# Substitutions in a nanobody directed at the ribonuclease P protein

The target was the protein component of ribonuclease P, the enzyme that trims the 5′ ends of precursor tRNAs, from an unclassified member of the Bacillota. The site comprised a helix near the N-terminus, adjoining strands and a lysine-bearing loop and helix. The binder was a 119-residue nanobody.

Target sequence: MKKYETIKEHKKFDYIIHKCPYKKSNSFIIYNKESDFNYPRFGIAVSKKLGNAVTRNRAKRVVRELIHNNKKLFKNNKDYIIIIKKGLLDLSYKELTDELIKTLR

Starting nanobody: QVQLVESGGGLVQAGGSLRLSCAASGSSISNSESGWYRQAPGKQRELVATIYPFGTTEYADSVKGRFTISRDNAKNTVYLQMNSLKPEDTAVYYCRHKDKFSDDMADYWGQGTQVTVSS

In silico complex, binder last:
Amino acid sequence: MKKYETIKEHKKFDYIIHKCPYKKSNSFIIYNKESDFNYPRFGIAVSKKLGNAVTRNRAKRVVRELIHNNKKLFKNNKDYIIIIKKGLLDLSYKELTDELIKTLR
Amino acid sequence: QVQLVESGGGLVQAGGSLRLSCAASGSSISNSESGWYRQAPGKQRELVATIYPFGTTEYADSVKGRFTISRDNAKNTVYLQMNSLKPEDTAVYYCRHKDKFSDDMADYWGQGTQVTVSS
């Protein structure tokens, strides 16, 4: 995932999570917002309930890889906030890929 | 069982200060959208202040510069510091928490605490 594809501002996270529609599964809550960029952008958050800092950072790394390998599932002119849920820890990478496809459909 | 308990209300003279607390039990307020609402007799309940999961705050125009919302995740408590109080601030104040990171997106309200500002 490229630096210019990354959302980092707390105000942007709070706005999208408060105002924008979402889809959810056992592993993800995925918010989306229209944007003016001709490429998708991503913000990743993880619940403190998911585990300790090591576990949360590993979960973020898995999701960054998942996004990178499945970029065409995401639309241009969209900002996405992906919240990682505890259910991610129970699934293989293949199962997560399948779940992502279903969630975005 | 999630419970929200407000405290810190009471009677105060105009120009005075109060600090309201909303202690949560049964669920963490980390990653919550938390807020304070108020309702005066014969009026609709109105938003006073909100603190969002990543720390952004919003205030009603009528309280900007006088009220401050804050959150202490270690104490599982949300605060409303109210300064320069006016008689028109008299109302029952309610705290609200909405968990934005849970499966059910649960929305919780406290029972309310009375704030009365005398002239």

Residues are numbered sequentially along each chain, without an antibody numbering scheme. All structures and reported effects came from a computational model of the interface, and none was measured.

In the starting complex, the nanobody's CDR2 loop lay against the target helix carrying H10, F13, D14, I17 and H18, and E33 in CDR1 hydrogen-bonded to target H18. In CDR3, F101 packed against target A45, V46, S47 and I83, while D99 and D103 formed salt bridges with target K49 and K85, respectively. Each mutant was built from the running best and compared with it, and substitutions always refer to the nanobody.

## CDR2 and the N-terminal helix

The first mutant, Y52R/F54N/G55T, was expected to hurt binding severely, and no reliable complex was obtained. Nanobody Y52 had packed against target D14 and H18, F54 had covered target H10, F13, D14 and I17, and the G55 backbone had hydrogen-bonded to target D14. Replacing both rings with polar groups probably removed much of the packing on this helix. The starting design remained the running best.

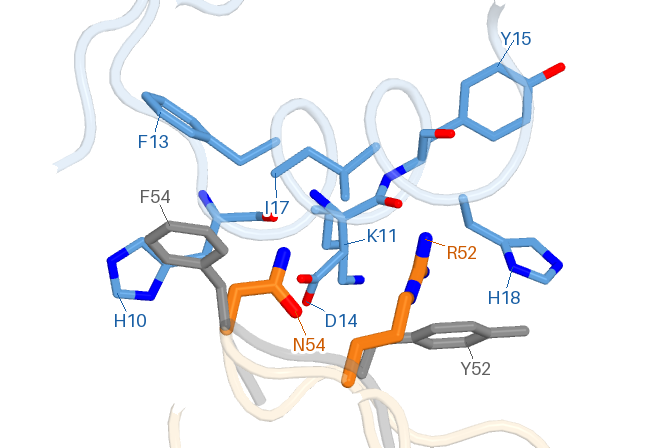
F54N and Y52R are laid onto the earlier pose near target H10, F13, D14, I17 and H18, with old side chains gray, new ones orange and target residues blue. The close-ups each come from a single predicted structure, whose polar contacts are dashed; a bond that most other predictions lack is treated as absent in the text.

## CDR1 and the surroundings of target K48

S28T/S30D/N31Q was expected to help binding and became the running best. Nanobody S30 had made no steady contact, whereas D30 packed against target K48 and formed a salt bridge with it. N31 had only grazed target S47 and K48; the longer Q31 packed against both and hydrogen-bonded to the backbone of target V46 and K48. Position 28 still lacked a steady contact. Complementary charge and extra reach plausibly explained the gain, although neither was tested alone.

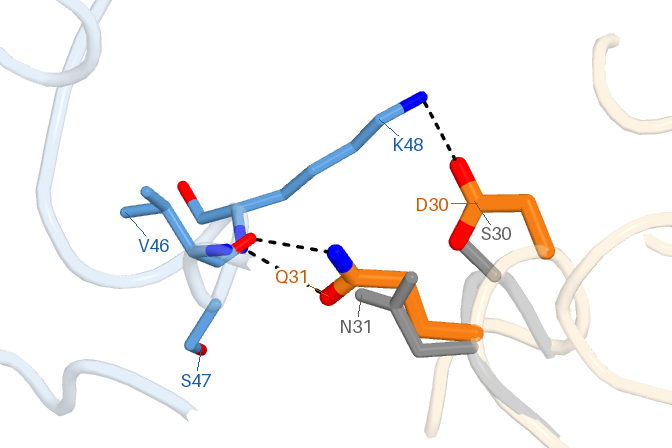
N31Q and S30D are shown with target V46, S47 and K48.

I29V/E58D/A106G was also expected to help, and all three substitutions were carried forward. Each shortened a side chain, in CDR1, CDR2 and CDR3, respectively. None of these positions touched the target steadily before or after, so the contacts did not explain the improvement.

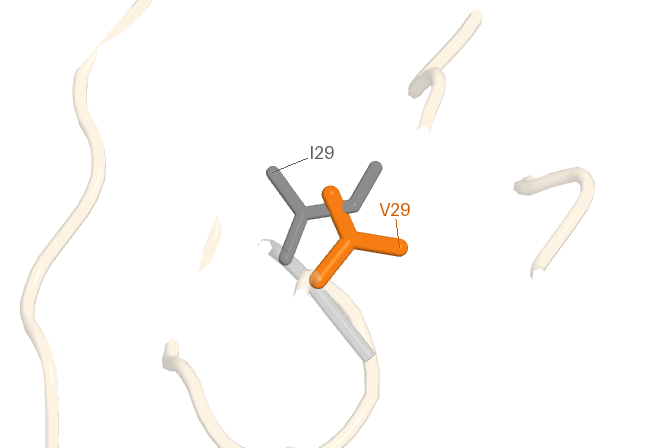
I29V is shown, with no target residue close enough to be drawn.

## CDR3 and the surface around target I17 and H18

T28Y/Y52K/K100E was expected to hurt considerably and was not kept. Nanobody Y28 gained packing against target K48 and K49, and K52 still lay against target D14 and H18. However, K100 had packed on target I17 and hydrogen-bonded to its backbone, whereas E100 only brushed I17 and its neighbors. Nanobody E33 also lost its packing on target H18. A carboxylate may have been poorly suited to the partly hydrophobic surroundings of position 100.

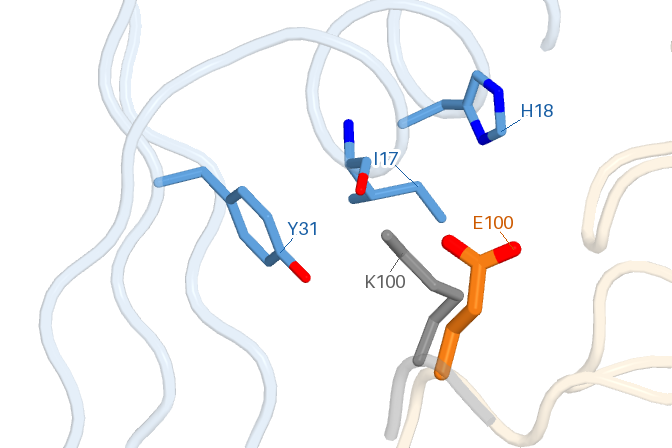
K100E is shown with target I17, H18 and Y31.

With E33H/F101V/M105I, the expectation was again of serious harm, and the model found no dependable arrangement of the two proteins. Nanobody E33 had hydrogen-bonded to target H18, F101 had packed against target I17, A45, V46, S47 and I83, and M105 against target Y22 and I29. Valine was probably too small to span the surface that the phenyl ring had covered, though the other substitutions may have contributed. The running best was unchanged.

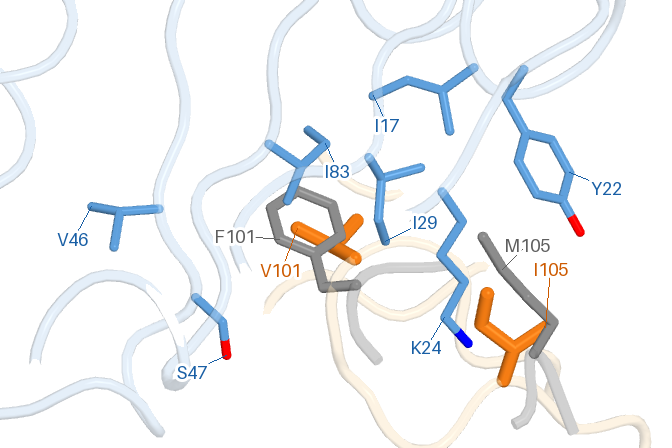
F101V and M105I are shown with target I17, Y22, I29, V46, S47 and I83.

E33Y/S34M/K100P was expected to help and became the running best. Nanobody Y33 preserved the hydrogen bond and packing with target H18, now through an aromatic side chain, while position 34 remained without steady contact. P100 gave up the lysine's contacts with target I17 and only skimmed target Y31. Next to it, nanobody F101 exchanged target A45, V46 and S47 for the more hydrophobic pair of target I29 and Y31, and D99 regained its salt bridge with target K49. Proline may have restrained CDR3 in a shape that seated the ring better, but its contribution was not isolated.

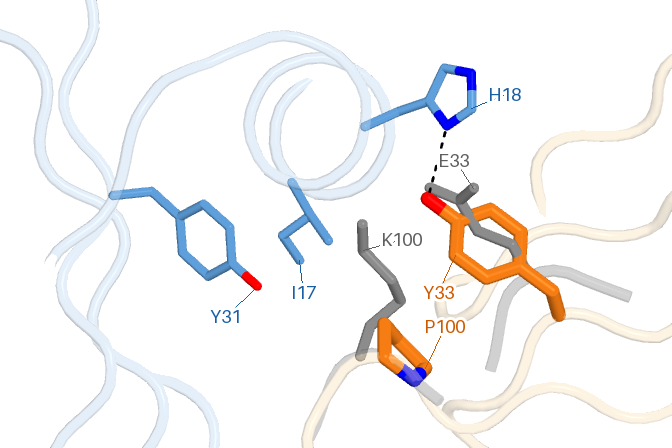
K100P and E33Y are shown with target I17, H18 and Y31.

## Hydrogen bonds from CDR1 and CDR2

D30Q/Q31Y/T56N was expected to hurt substantially, yielded no trustworthy complex and was set aside. Glutamine at nanobody position 30 lacked the charge that had paired with target K48, and tyrosine at 31 replaced the amide that had reached the target backbone. T56 had packed against target D14 and hydrogen-bonded to it through both backbone and side chain. Asparagine can also donate hydrogen bonds, but its geometry may not have suited this site.

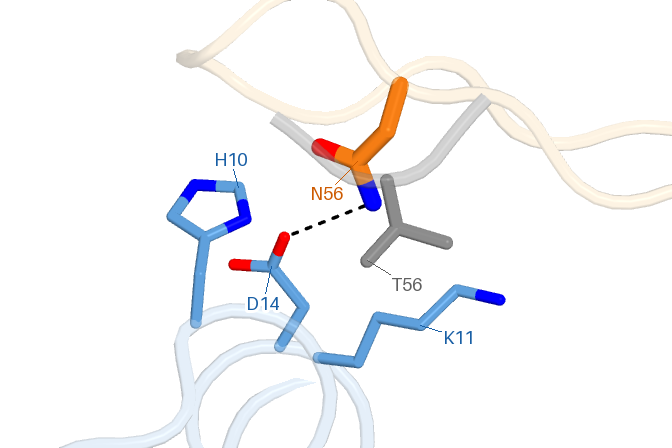
T56N is shown with target H10, K11 and D14.

A large expected loss of binding followed Q31G/Y33E/P100K, which was discarded. Nanobody G31 lost the glutamine's contacts with target V46 and K48. The other substitutions restored starting residues: E33 still hydrogen-bonded to target H18, and K100 again packed on target I17. Nanobody F101 left target I29 and Y31 and returned to target S47. This reversal was consistent with position 33 or 100 influencing where the ring settled, although Q31G confounded the comparison.

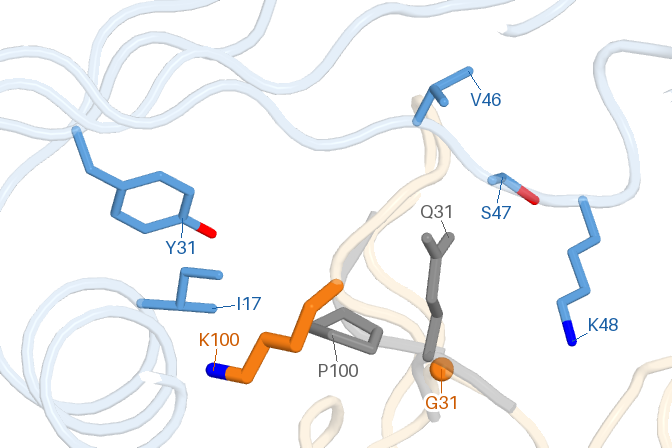
P100K and Q31G are shown with target I17, Y31, V46, S47 and K48.

Y52H/P53N/G55N was expected to hurt markedly, so the running best stood. Locally, little was lost: nanobody H52 still packed on target D14 and H18, N55 kept the backbone hydrogen bond to D14, and N53 added one where proline had made only slight contact. Elsewhere, nanobody Y33 lost its hydrogen bond to target H18, D30 its packing on target K48, and F101 its packing on target I17. Proline and glycine both shape backbones, and replacing them may have shifted the whole binding face.

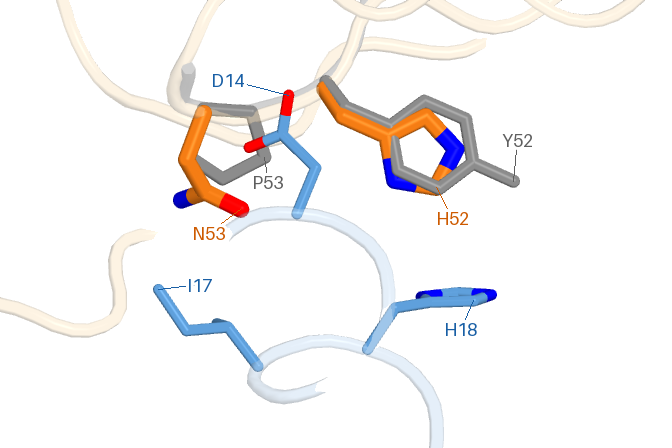
Y52H and P53N are shown with target D14, I17 and H18.

## Contacts with target K48 and the hydrophobic surface

For D30L/Q31G/M105P, the substitutions were expected to hurt heavily, and the complex could not be modelled with confidence. The mutant, which was dropped, lacked both the carboxylate that had paired with target K48 and the amide that had bonded to the backbone of target V46 and K48. Nanobody M105 no longer contacted the target steadily in the running best, so any effect of proline there was probably on loop shape.

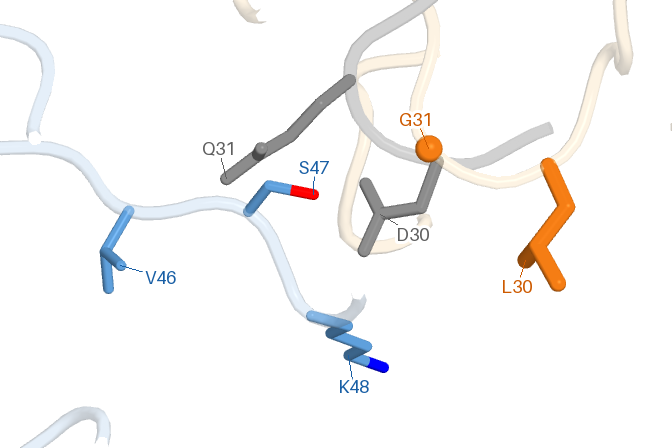
Q31G and D30L are shown with target V46, S47 and K48.

P53K/F54L/F101H was expected to do major harm and was not adopted; the nanobody's placement became uncertain. Nanobody P53 had only grazed target D14, but F54 had packed against target H10, F13, I17, A45 and I83, and F101 against target I17, I29, Y31 and I83. The two rings thus shared one largely hydrophobic surface, which a smaller leucine and a more polar histidine probably covered less well.

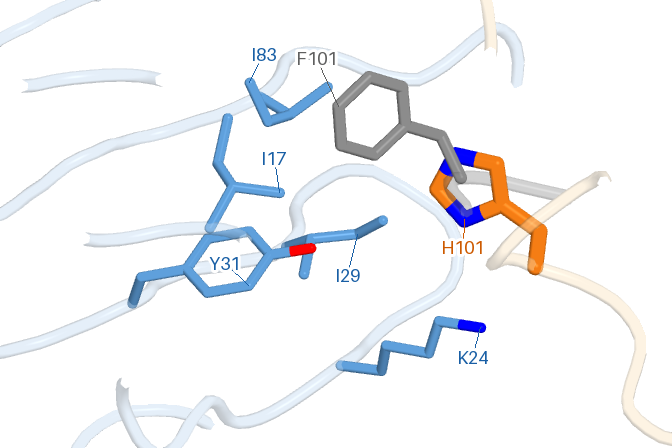
F101H is laid onto the earlier pose near target I17, K24, I29, Y31 and I83.

D30F/Q31G/M105P was likewise expected to hurt severely, with no reliable complex, and was rejected. It differed from D30L/Q31G/M105P only at nanobody position 30. Phenylalanine could in principle lie along the aliphatic part of target K48, but, like leucine, it could not form the salt bridge and did not compensate for the accompanying changes.

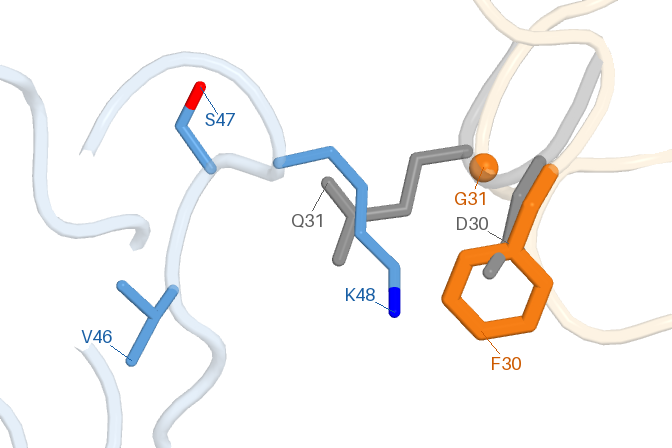
Q31G and D30F are laid onto the earlier pose near target V46, S47 and K48.

## Target H18, the strands and the flanking lysines

Y33K/D99P/S102E was expected to hurt greatly and gave no well-defined complex, leaving the running best in place. It replaced the nanobody tyrosine that had engaged target H18 and removed the aspartate paired with target K49. Nanobody S102 had made a backbone hydrogen bond to target K24. Glutamate might seem a good partner for that lysine, but a second consecutive proline, at position 99, could have distorted the loop presenting it.

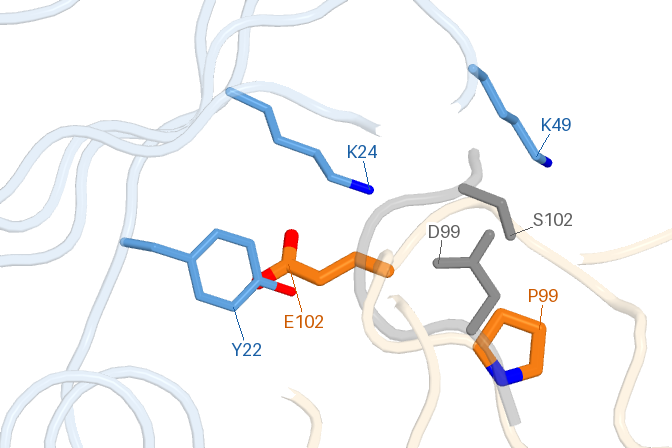
S102E and D99P are laid onto the earlier pose near target Y22, K24 and K49.

Considerable harm was also expected from D30F/Q31G/Y33E, which had no dependable binding geometry and was not retained. Nanobody E33 had hydrogen-bonded to target H18 in earlier designs, so its return seemed an incomplete explanation. Losing the D30 and Q31 contacts around target K48 probably mattered, this time without any substitution in CDR3.

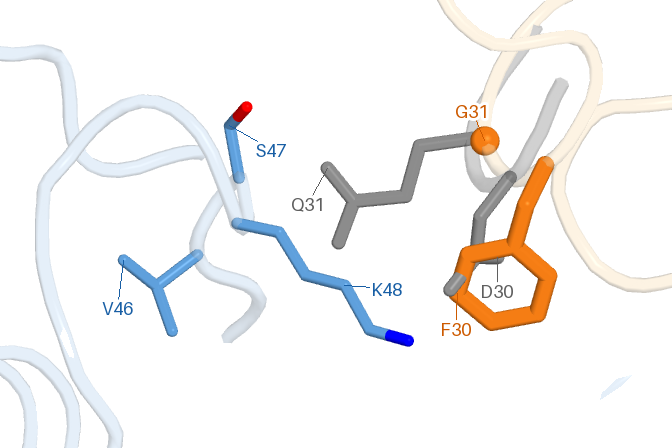
Q31G and D30F are shown with target V46, S47 and K48.

T28S/Y33E/F101L was expected to hurt substantially and was passed over. Nanobody position 28 made no steady contact either way, but E33 only brushed target H18, which tyrosine had packed against and hydrogen-bonded to. L101 kept target I83 and picked up target S47, while losing target I17, I29 and Y31. Nanobody Q31 also lost its bond to the backbone of target V46. Hydrophobicity alone therefore appeared insufficient at position 101, at least alongside E33.

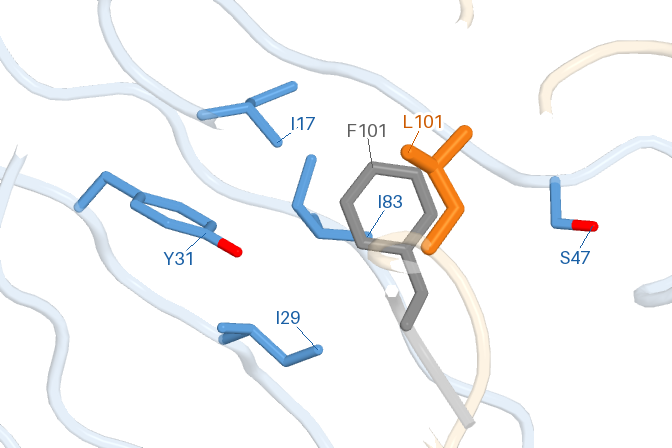
F101L is shown with target I17, I29, Y31, S47 and I83.

The mutant Y33R/S102N/D103T was expected to hurt binding badly and was not carried forward. No credible complex emerged. Arginine replaced the nanobody ring against target H18, asparagine replaced the serine whose backbone had bonded to target K24, and threonine removed the charge paired with target K85. Adding a positive charge while removing a negative one probably disfavored this lysine-rich site.

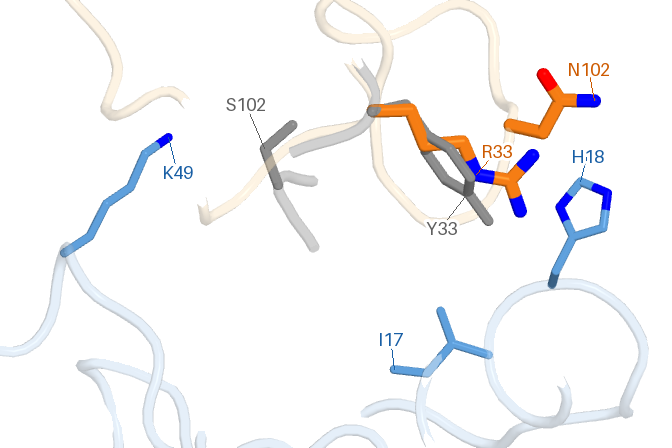
Y33R and S102N are laid onto the earlier pose near target I17, H18 and K49.

D30S/Y33E/F101L was expected to hurt severely, and the running best again stood. It shared Y33E and F101L with T28S/Y33E/F101L, which had kept a defined position on the target, whereas this mutant did not. The difference suggested that the salt bridge from nanobody D30 to target K48 helped locate the binder when packing around target I17 and H18 was reduced.

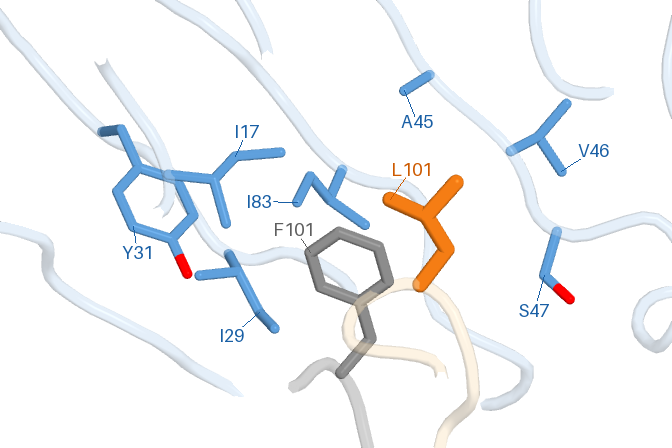
F101L is shown with target I17, I29, Y31, A45, V46, S47 and I83.

For Y52S/F101I/D103W, the expected harm was large, the complex was unresolved and no substitution was kept. Serine removed the nanobody ring lying on target D14 and H18, and isoleucine offered a smaller, branched group to target I17, I29, Y31 and I83. Tryptophan added aromatic surface, but at a position that had supplied a salt bridge to target K85, and apparently did not offset these losses.

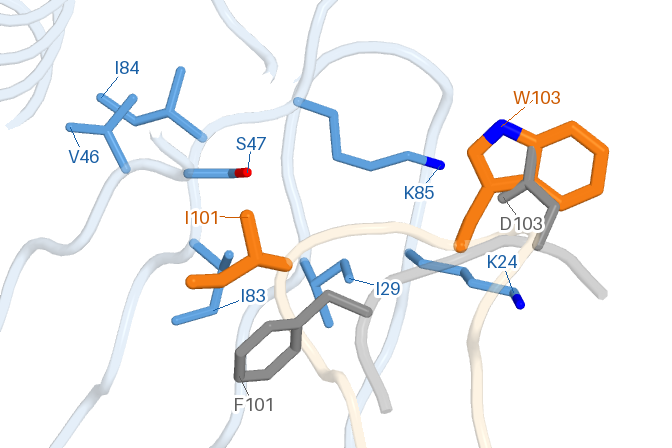
F101I and D103W are shown with target K24, I29, V46, S47, I83 and K85.

Y52G/D99I/D103F was expected to hurt greatly and was also discarded, with no confident placement on the target. Glycine eliminated the side chain that had packed on target D14 and H18, and hydrophobic residues replaced the nanobody aspartates paired with target K49 and K85. Both phenylalanines at positions 54 and 101 remained, suggesting that they could not hold the interface by themselves.

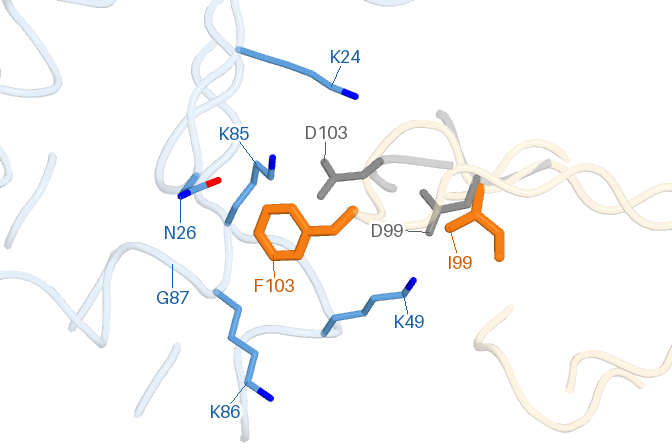
D103F and D99I are laid onto the earlier pose near target K24, K49, K85 and K86.

## The final interface

The best design overall was the one obtained with E33Y/S34M/K100P, which also carried S28T/S30D/N31Q and I29V/E58D/A106G. It was predicted to bind far better than the starting nanobody, and its interface was modelled with confidence.

Final nanobody: QVQLVESGGGLVQAGGSLRLSCAASGSTVDQSYMGWYRQAPGKQRELVATIYPFGTTDYADSVKGRFTISRDNAKNTVYLQMNSLKPEDTAVYYCRHKDPFSDDMGDYWGQGTQVTVSS

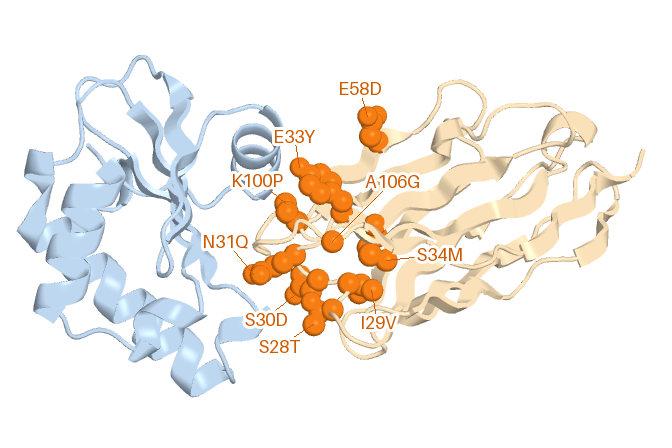
The final complex is shown with the target pale blue, the binder pale orange and side chains that differ from the start as orange spheres.

Because substitutions were always made together, preferences at single positions remained inferences. The predictions favored an aromatic center, with nanobody F54 and F101 covering the surface around target I17 and I83, and Y33 and Y52 lying against target H18. Around it, they favored aspartates at nanobody positions 30, 99 and 103, facing target K48, K49 and K85, respectively. They also favored a glutamine at 31 that reached the backbone of target V46 and K48, G55 and T56 hydrogen-bonding to target D14, and loops shaped by P53 and P100.

The changes to avoid, according to these predictions, were smaller or more polar replacements for the rings, neutral replacements for the aspartates, glycine at nanobody position 31, and added positive charge at positions 33 and 52.